# Heavy- and light-chain mutations on an antibody Fv against a Dysosmobacter DNA-binding protein

The surface this binder covers is mostly helical and densely charged. Acidic and basic side chains lie close together, two phenylalanines and a leucine offer greasy patches between them, and a loop exposes backbone that a binder can hydrogen-bond to. The target is a DNA-binding protein from Dysosmobacter, and the sequence shown may be one domain of it. The binder is an antibody Fv, a paired heavy and light variable domain. Every structure and every binding effect described here is computed from predicted models; none has been measured.

Target sequence: MSESRYYRDNLADILEFTEGRHLLSLEDVRRFTGIKKYSTLKNRFPFNGSKISAATLARSLSEVSK

Starting design, heavy and light chains: VH: QVQLVQSGAEVKKPGASVKLSCKASGFTFRKYVISWVRQAPGQGLEWMGEINPRLGITNYAQKFQGRVTITADTSTSTAYMELSSLRSEDTAVYYCARQEIIYIPSEGDSWAEIFESWGQGTLVTVSS VL: DIQMTQSPSSLSASVGDKVTITCHASQGISNELAWYQQKPGKAPKPLIYAADILQSGVPSRFSGGGSGADYTLTISSLQPEDFATYYCQQYYEDLFTFGQGTKVEIK

Modelled complex:
């Protein structure tokens, strides 16, 4: 099963943004997306506590983009 | 290499709207937030708002909320800003700028947000 | 919205002078502040970010300082190319605001 083209593009963009960090804070995602309210971020993305993996974020962004 | 090329000067009457364009080249458009900043003659800089082109997410300065609409077309790498209900006080040079996000790993892994790459500016004159 | 107030609005100085410009934020901004230089007819150019970090290629005569709500830009020995208008910009939290500008003119 091949990965979605959007998933690989999103993951590459995220890892470039974080300079290779695979675990993103709420602030990292806030800066990457431009979504300013933390409650909106927590509702839109599957954070585990205050963190989300680059792979999980890329997957979530790819599902929205289709 | 990075370029932001803006649409030409406009002359408008009070009450009209204006829609300006900002065409990007030399970088991956969807990856960067684009801001609009204006400057009235002899006056200071005024940030109007921004758009994340990938997600379509916008943020507007309070002063312009309700009058400004910022959009982006990723297929043409172009950002747009529309300002409605124009007044003489809206006479200004309008800039688009690419937001630079700079990672600062010292103490707390923080970020800076600055504007290094700017368009050439578009003069909008509002006069009766 | 966070208001940014610069002081002075303008100043006259001679080549070689030390110039200090201040920027006051309406609340603390945790060093999330940048300084820009703008020459007539041109777009602004960033000089400093994070209150005191020089942008690449900016001469060492420029320095930034301050904390909390009060920040400074200092030019240790003014050069002919430094006659321009200077702006502070905050990027704290959600929105950006610029100071009203400080025009540095030749005496």
């Amino acid at each position: 099963m091949s990965e979605s083209r959007y998933y690989r593009d999103n993951l590459a963009d995220i890892l470039e943004f974080t300079e290779g960090r695979h675990l993103l804070s709420l602030e990292d995602v806030r800066r990457f997306t431009g979504i300013k309210k933390y409650s909106t971020l927590k509702n839109r993305f599957p954070f585990n506590g205050s963190k989300i993996s680059a792979a999980t974020l890329a997957r979530s962004l790819s599902e929205v983009s289709k | 290499q990075v370029q932001l090329v803006q649409s030409g000067a406009e002359v408008k009457k009070p009450g009209a709207s204006v829609k300006l364009s900002c065409k990007a080249s030399g970088f991956t458009f969807r990856k960067y937030v684009i801001s609009w900043v204006r400057q009235a003659p002899g006056q200071g800089l005024e940030w109007m708002g921004e758009i994340n082109p990938r997600l379509g997410i916008t943020n507007y300065a309070q002063k312009f909320q309700g009058r400004v609409t910022i959009t982006a077309d990723t297929s043409t790498s172009t950002a747009y800003m529309e300002l409605s209900s124009l007044r003489s006080e809206d006479t200004a040079v309008y800039y688009c700028a690419r937001q630079e996000i700079i990672y600062i790993p010292s103490e707390g892994d923080s970020w800076a947000e600055i504007f290094e790459s700017w368009g050439q500016g578009t003069l909008v004159t509002v006069s009766s | 919205d966070i208001q940014m107030t610069q002081s002075p609005s303008s100043l006259s100085a001679s080549v070689g002078d030390k110039v200090t410009i201040t920027c006051h934020a309406s609340q603390g901004i945790s060093n999330e502040l940048a300084w820009y230089q703008q020459k007539p007819g041109k777009a602004p150019k960033p000089l400093i970010y994070a209150a005191d970090i020089l942008q690449s290629g900016v001469p060492s005569r420029f320095s930034g300082g301050g904390s909390g709500a009060d920040y400074t830009l200092t030019i240790s020995s003014l050069q002919p190319e430094d006659f321009a208008t200077y702006y502070c910009q905050q990027y704290y939290e959600d929105l950006f605001t610029f100071g009203q500008g400080t025009k540095v003119e030749i005496k």

Residues are numbered sequentially along each chain, not by an antibody scheme.

In the starting model, heavy-chain CDR-H1 and CDR-H2 place Arg30, Lys31 and Arg54 against the target's acidic Asp13, with Lys31 also pairing with Glu16. Elsewhere in CDR-H2, Leu55 and Ile57 cover target Thr33, Leu61 and Ile35, while Asn52 and Asn59 hydrogen-bond to the backbone of Thr33 and Gly34. CDR-H3 brings Ile101 and Trp111 to target Phe17, and Glu113 to Arg31. The light chain adds two salt bridges, Glu32 to target Arg31 and Asp94 to target Arg30.

## Heavy-chain isoleucine 57 to valine

This CDR-H2 mutation is predicted to be harmful, and the working design stays as it is. Ile57 rests against target Ile35. Valine is also greasy but smaller, so it probably fills the contact less well. The model does not place the new side chain with confidence, so its contacts cannot be read.

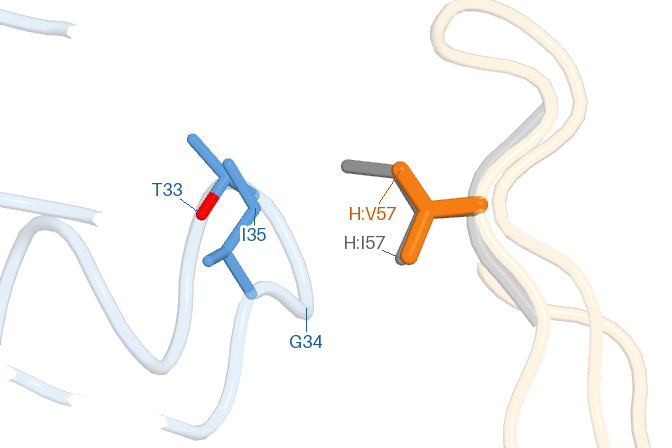
Close-up of heavy-chain isoleucine 57 to valine, the variant laid onto the earlier design's pose, with the old side chain gray, the new one orange and target Thr33, Gly34 and Ile35 blue. The close-ups each come from a single predicted structure, whose polar contacts are dashed; the discussion ignores those that don't recur across predictions.

## Heavy-chain tyrosine 103 to threonine

The variant ranks worse in the predictions and is set aside. In CDR-H3, Tyr103 lies across target Glu19 and Arg21. Threonine keeps a hydroxyl but loses the aromatic ring, which likely costs most of that contact surface. Its own position is modelled too uncertainly to say what it touches.

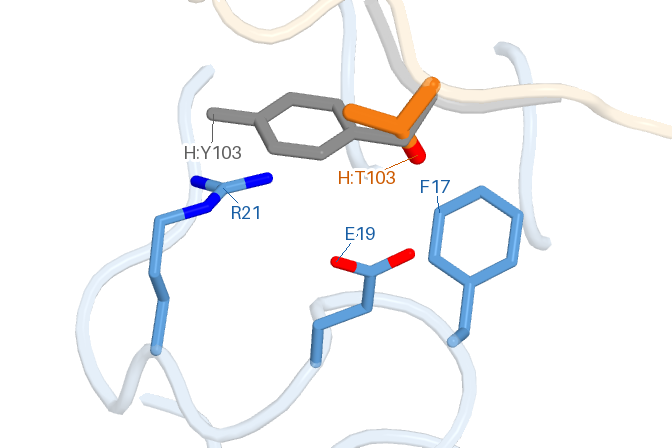
Close-up of heavy-chain tyrosine 103 to threonine, the variant laid onto the earlier design's pose, with target Phe17, Glu19 and Arg21 drawn.

## Heavy-chain tyrosine 103 to methionine

Predicted affinity decreases here too, so Tyr103 remains. Methionine is long and greasy, yet it has neither a ring nor a hydroxyl to set against target Glu19 and Arg21. Bulk alone may therefore not be enough beside these charged neighbours, although the new side chain is again not placed reliably.

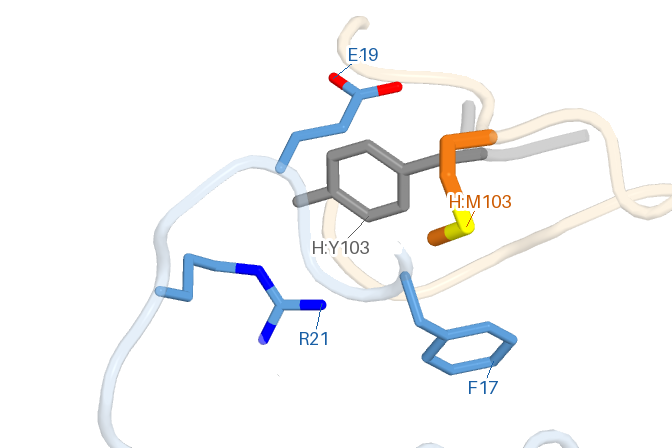
Close-up of heavy-chain tyrosine 103 to methionine, the variant laid onto the earlier design's pose, with target Phe17, Glu19 and Arg21 drawn.

## Heavy-chain leucine 55 to phenylalanine

The modelled interface deteriorates with this CDR-H2 mutation, and leucine is kept. Leu55 sits against target Thr33 and Leu61, a small greasy contact. Phenylalanine preserves the greasy character but is larger, so the site may lack room for it. The uncertain placement of the ring leaves that as an inference.

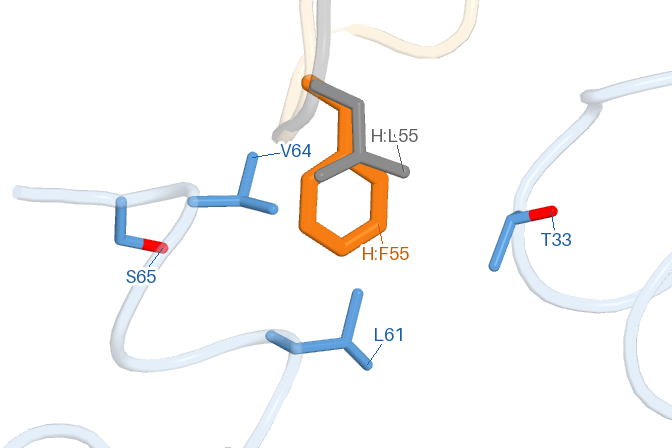
Close-up of heavy-chain leucine 55 to phenylalanine, with target Thr33, Leu61, Val64 and Ser65 drawn.

## Heavy-chain lysine 31 to valine

Computed binding goes down, and the working design does not change. In CDR-H1, Lys31 forms salt bridges with target Asp13 and Glu16. Valine carries no charge and cannot replace either one, the likeliest reason for the drop. Where valine itself ends up is not clear from the model.

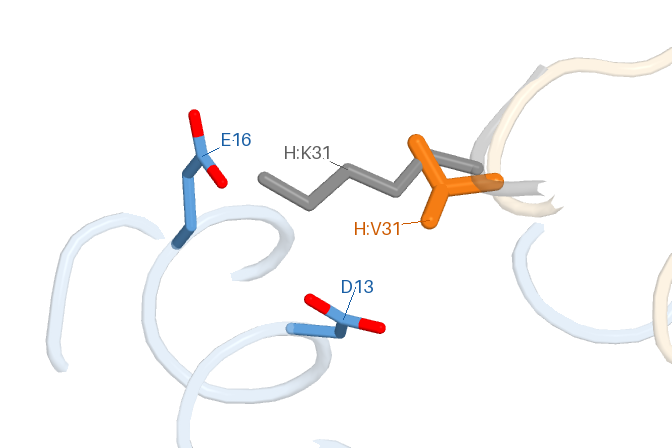
Close-up of heavy-chain lysine 31 to valine, the variant laid onto the earlier design's pose, with target Asp13 and Glu16 drawn.

## Light-chain glutamate 32 to arginine

This CDR-L1 mutation is predicted to be harmless: the variant ranks about level with the working design, which is retained. Glu32 pairs with target Arg31, and arginine reverses the charge. The new side chain makes no consistent contact with the target, and heavy-chain Lys31 also loses its salt bridge to Asp13. The contacts do not explain why these losses cost so little; perhaps the original light-chain salt bridge contributes only weakly.

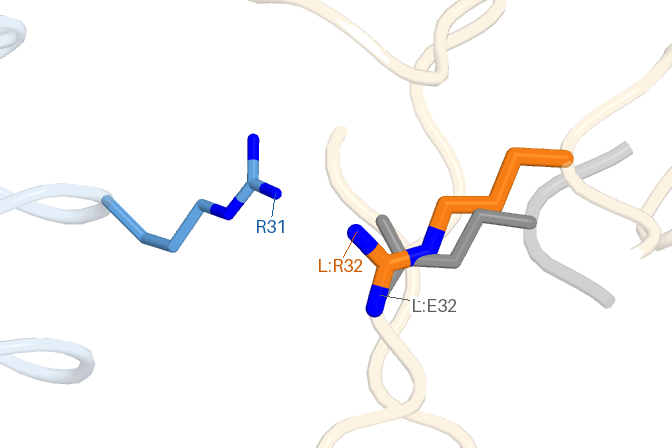
Close-up of light-chain glutamate 32 to arginine, with target Arg31 drawn.

## Heavy-chain arginine 54 to leucine with light-chain glutamate 32 to tryptophan

Together, these mutations are predicted to be harmful, and neither is carried forward. Heavy-chain Arg54, in CDR-H2, hydrogen-bonds to target Asn10 and pairs with Asp13; light-chain Glu32 pairs with Arg31. Both replacements are uncharged, so both salt bridges are forfeited. Neither new side chain is confidently positioned, and the pair cannot be separated into individual effects.

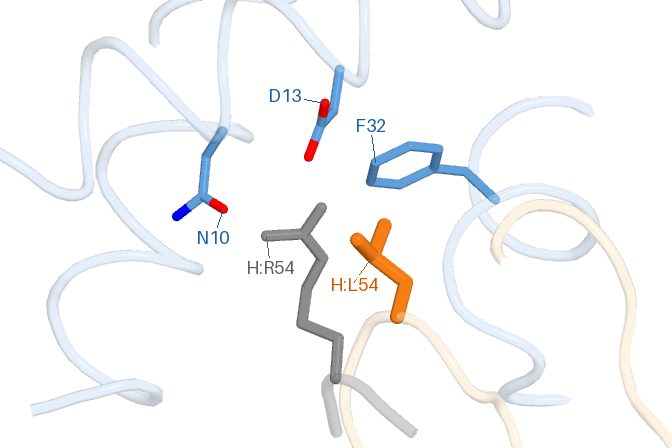
Close-up of heavy-chain arginine 54 to leucine, with target Asn10, Asp13 and Phe32 drawn.

## Heavy-chain arginine 30 to tyrosine with lysine 31 to arginine

This CDR-H1 double variant ranks worse by prediction, leaving the working design in place. Arg30 pairs with target Asp13, and Lys31 with Asp13 and Glu16. Tyrosine gives up a positive charge, whereas arginine at 31 keeps one. The lost charge at 30 is a plausible cause, but the mutations arrive together and neither new side chain has a dependable position.

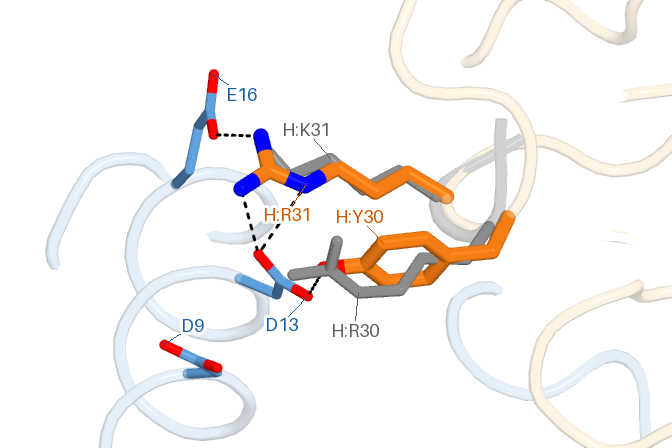
Close-up of heavy-chain lysine 31 to arginine and arginine 30 to tyrosine, with target Asp9, Asp13 and Glu16 drawn.

## Heavy-chain isoleucine 101 to phenylalanine

The mutation is predicted to be strongly helpful, and this variant becomes the new working design. Ile101, in CDR-H3, touches only target Phe17. Phe101 covers both Phe17 and Arg31, and its larger aromatic face probably suits that pairing of a ring and a cation. Nearby, heavy-chain Arg54 gains contact with Phe32 and Ile57 with Gly34. Not every change is favourable: Glu113 no longer rests against Arg31, and Asp109 comes close to Asp28, which has the same charge.

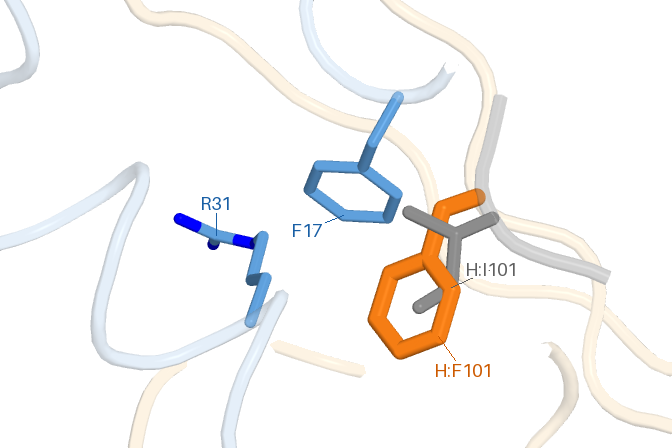
Close-up of heavy-chain isoleucine 101 to phenylalanine, with target Phe17 and Arg31 drawn.

## Heavy-chain isoleucine 57 to threonine with phenylalanine 101 to leucine

Predicted affinity decreases sharply, and both original residues stay. Ile57 now covers target Gly34 and Ile35, while Phe101 spans Phe17 and Arg31. Threonine is smaller and more polar than isoleucine, and leucine has no ring, so each may weaken its own contact. The model locates neither replacement confidently, and the cost cannot be divided between them.

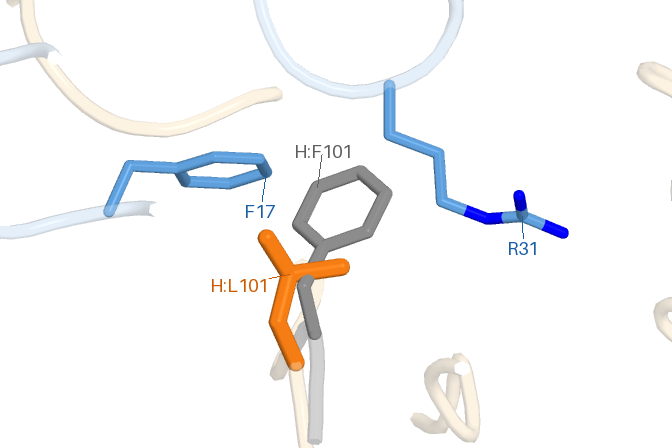
Close-up of heavy-chain phenylalanine 101 to leucine, the variant laid onto the earlier design's pose, with target Phe17 and Arg31 drawn.

## Heavy-chain isoleucine 57 to leucine

On its own, this mutation ranks worse in the predictions, so Ile57 is kept. Leu57 still reaches target Ile35 but loses Gly34, and neighbouring heavy-chain Leu55 loses Leu61. Leucine has the same number of carbons as isoleucine but branches differently, which suggests that shape matters here as well as greasiness.

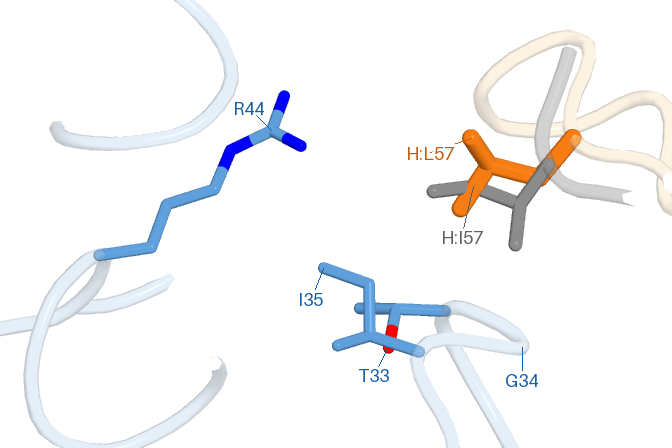
Close-up of heavy-chain isoleucine 57 to leucine, with target Thr33, Gly34, Ile35 and Arg44 drawn.

## Heavy-chain phenylalanine 101 to isoleucine with glutamate 116 to aspartate

Computed binding goes down steeply, and the working design keeps Phe101 and Glu116. The whole modelled pose shifts. Ile101 leaves target Phe17 for Arg30 and Arg31, and its backbone hydrogen-bonds to Arg31. Elsewhere, heavy-chain Asn52 loses its hydrogen bond to the Phe32 backbone, Ile57 loses Gly34, and Asp109 loses a salt bridge with Arg21. Residue 116 makes no consistent contact before or after. Loss of the aromatic ring is the likelier cause, though the pairing leaves some doubt.

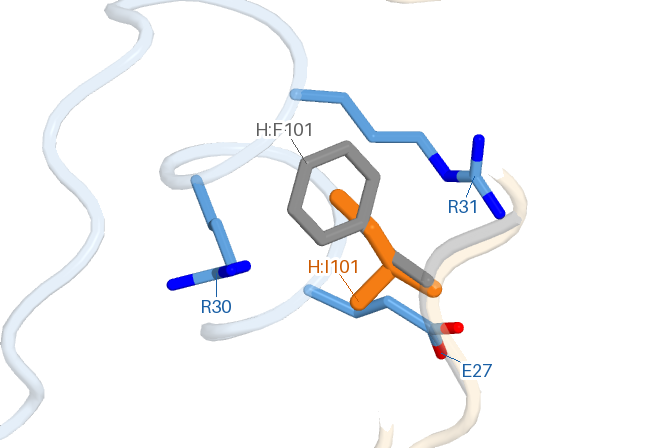
Close-up of heavy-chain phenylalanine 101 to isoleucine, the old binder laid onto the new pose, with target Glu27, Arg30 and Arg31 drawn.

## Heavy-chain valine 33 to phenylalanine with glutamate 116 to glutamine

The pair is predicted to be helpful, and both mutations enter the working design. Val33, in CDR-H1, has no consistent target contact; Phe33 rests against target Phe32, Thr33 and Gly34. The larger aromatic side chain probably buries surface that valine cannot reach. Residue 116 again stays out of contact, so its share is unknown. Asp109 loses its salt bridge with Arg21 but also its uneasy proximity to Asp28.

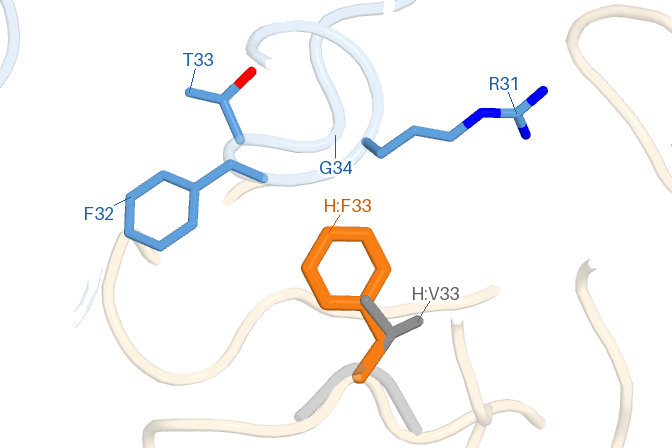
Close-up of heavy-chain valine 33 to phenylalanine, with target Arg31, Phe32, Thr33 and Gly34 drawn.

## Heavy-chain lysine 31 to isoleucine with light-chain tyrosine 91 to arginine

The modelled interface deteriorates, and neither mutation is adopted. Heavy-chain Ile31 still lies against target Asp13 and Glu16 but cannot form the salt bridge that Lys31 makes with Glu16. In CDR-L3, light-chain Tyr91 only grazes Arg31, while Arg91 sits near Lys36, another positive charge. Either change could contribute, and the variant does not tell them apart.

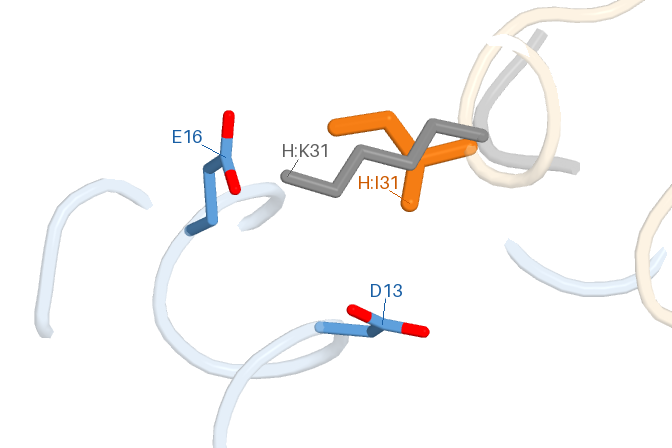
Close-up of heavy-chain lysine 31 to isoleucine, with target Asp13 and Glu16 drawn.

## Heavy-chain leucine 55 to glutamine with light-chain glutamate 32 to tryptophan

This combination is predicted to be very harmful, and the working design is unchanged. Heavy-chain Leu55 covers target Thr33 and Leu61, where polar glutamine is probably a poor substitute. Light-chain Glu32 gives up its salt bridge with Arg31. With both new side chains uncertainly placed, the blame cannot be assigned.

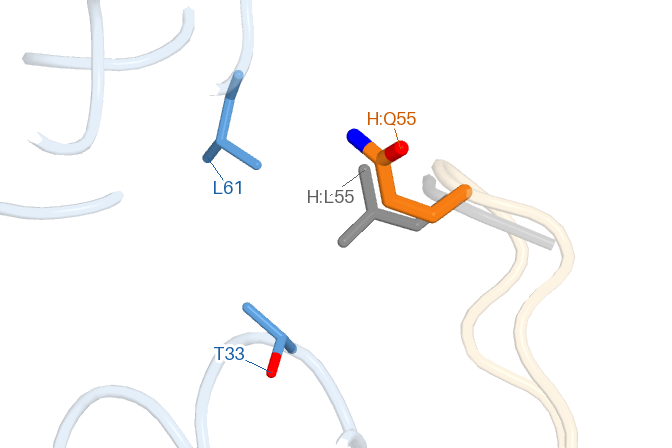
Close-up of heavy-chain leucine 55 to glutamine, the variant laid onto the earlier design's pose, with target Thr33 and Leu61 drawn.

## Heavy-chain arginine 54 to lysine with light-chain glutamate 32 to tyrosine

Predicted affinity increases, and both mutations are carried forward. Heavy-chain Lys54 keeps the contact and salt bridge with target Asp13, and adds a hydrogen bond to Asn10 and contact with Phe32. Retaining the positive charge is probably important. Light-chain Tyr32 makes no consistent target contact, so the Arg31 salt bridge is lost without preventing the overall gain. Heavy-chain Asp109 also gains a salt bridge with Lys51. The separate contributions remain unresolved.

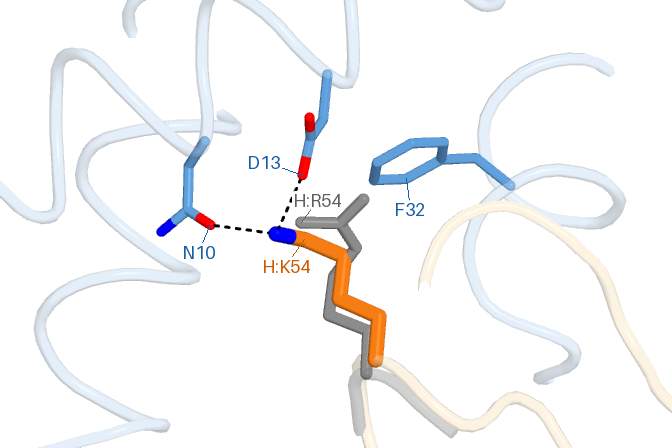
Close-up of heavy-chain arginine 54 to lysine, with target Asn10, Asp13 and Phe32 drawn.

## Heavy-chain tyrosine 103 to glutamine with glutamate 113 to tryptophan

Both mutations lie in CDR-H3, and together they rank far worse by prediction; neither is kept. Tyr103 rests against target Arg21, whereas Gln103 only brushes Glu19. Trp113 still covers Arg31 but, being uncharged, cannot keep Glu113's salt bridge. Heavy-chain Asp109 also loses Lys51, and Trp111 its hydrogen bond to Asp28. How much each mutation costs is unclear.

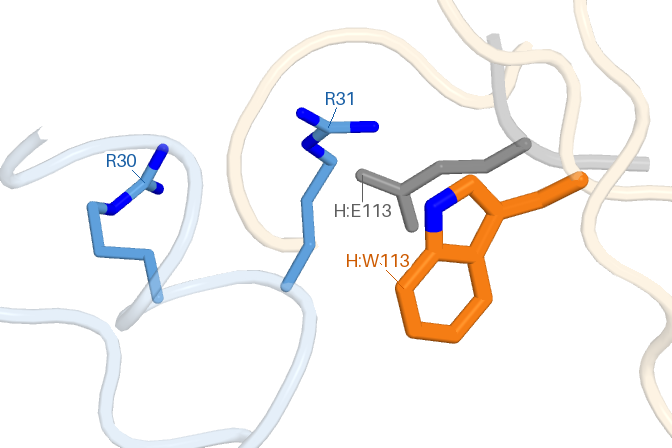
Close-up of heavy-chain glutamate 113 to tryptophan, with target Arg30 and Arg31 drawn.

## The overall best design

The best design overall is the working design that carries heavy-chain Phe33, Lys54, Phe101 and Gln116 with light-chain Tyr32. It is predicted to bind far better than the start, and its interface is modelled with confidence.

Final design, heavy and light chains: VH: QVQLVQSGAEVKKPGASVKLSCKASGFTFRKYFISWVRQAPGQGLEWMGEINPKLGITNYAQKFQGRVTITADTSTSTAYMELSSLRSEDTAVYYCARQEFIYIPSEGDSWAEIFQSWGQGTLVTVSS VL: DIQMTQSPSSLSASVGDKVTITCHASQGISNYLAWYQQKPGKAPKPLIYAADILQSGVPSRFSGGGSGADYTLTISSLQPEDFATYYCQQYYEDLFTFGQGTKVEIK

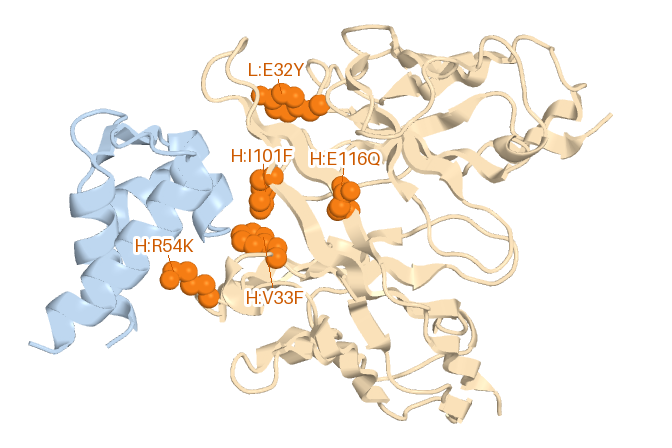
The whole final complex, with the target pale blue, the binder pale orange and the side chains that differ from the start shown as orange spheres.

## What this target wants from a binder

The predictions favor a heavy chain that carries most of the interface and matches the target's alternating charged and greasy patches. At heavy-chain 101, the clearest preference is for phenylalanine, set against target Phe17 and Arg31. Isoleucine is much weaker in the direct comparison, and variants that remove the ring alongside another mutation also fall sharply. An aromatic residue at 33 looks useful over Phe32 and Gly34, although its gain comes with a change at 116.

Facing the acidic Asp13 and Glu16, heavy-chain 31 and 54 appear to need positive charge. Valine at 31 is harmful alone; the other uncharged replacements at these positions also fare badly, but in combinations. Lysine at 54 is part of a successful pair.

Heavy-chain 57 favors isoleucine: valine and leucine each lower predicted binding. Leucine at 55 is preferred to bulkier phenylalanine, and polar glutamine is doubtful. Tyrosine suits 103, where threonine and methionine both do worse alone. Glutamate at 113 is a sensible choice opposite Arg31, though its replacement is tested only beside a change at 103.

Light-chain 32 is more tolerant, since reversing its charge makes little predicted difference. Light-chain Asp94, and heavy-chain Glu50, Asn52, Asn59 and Trp111, hold contacts in the final model but are never varied, so their importance is inferred from structure alone. The main things to avoid are stripping positive charge from the Asp13 and Glu16 side, losing the aromatic ring at 101 or 103, and assuming that any greasy side chain will fit at 55 or 57.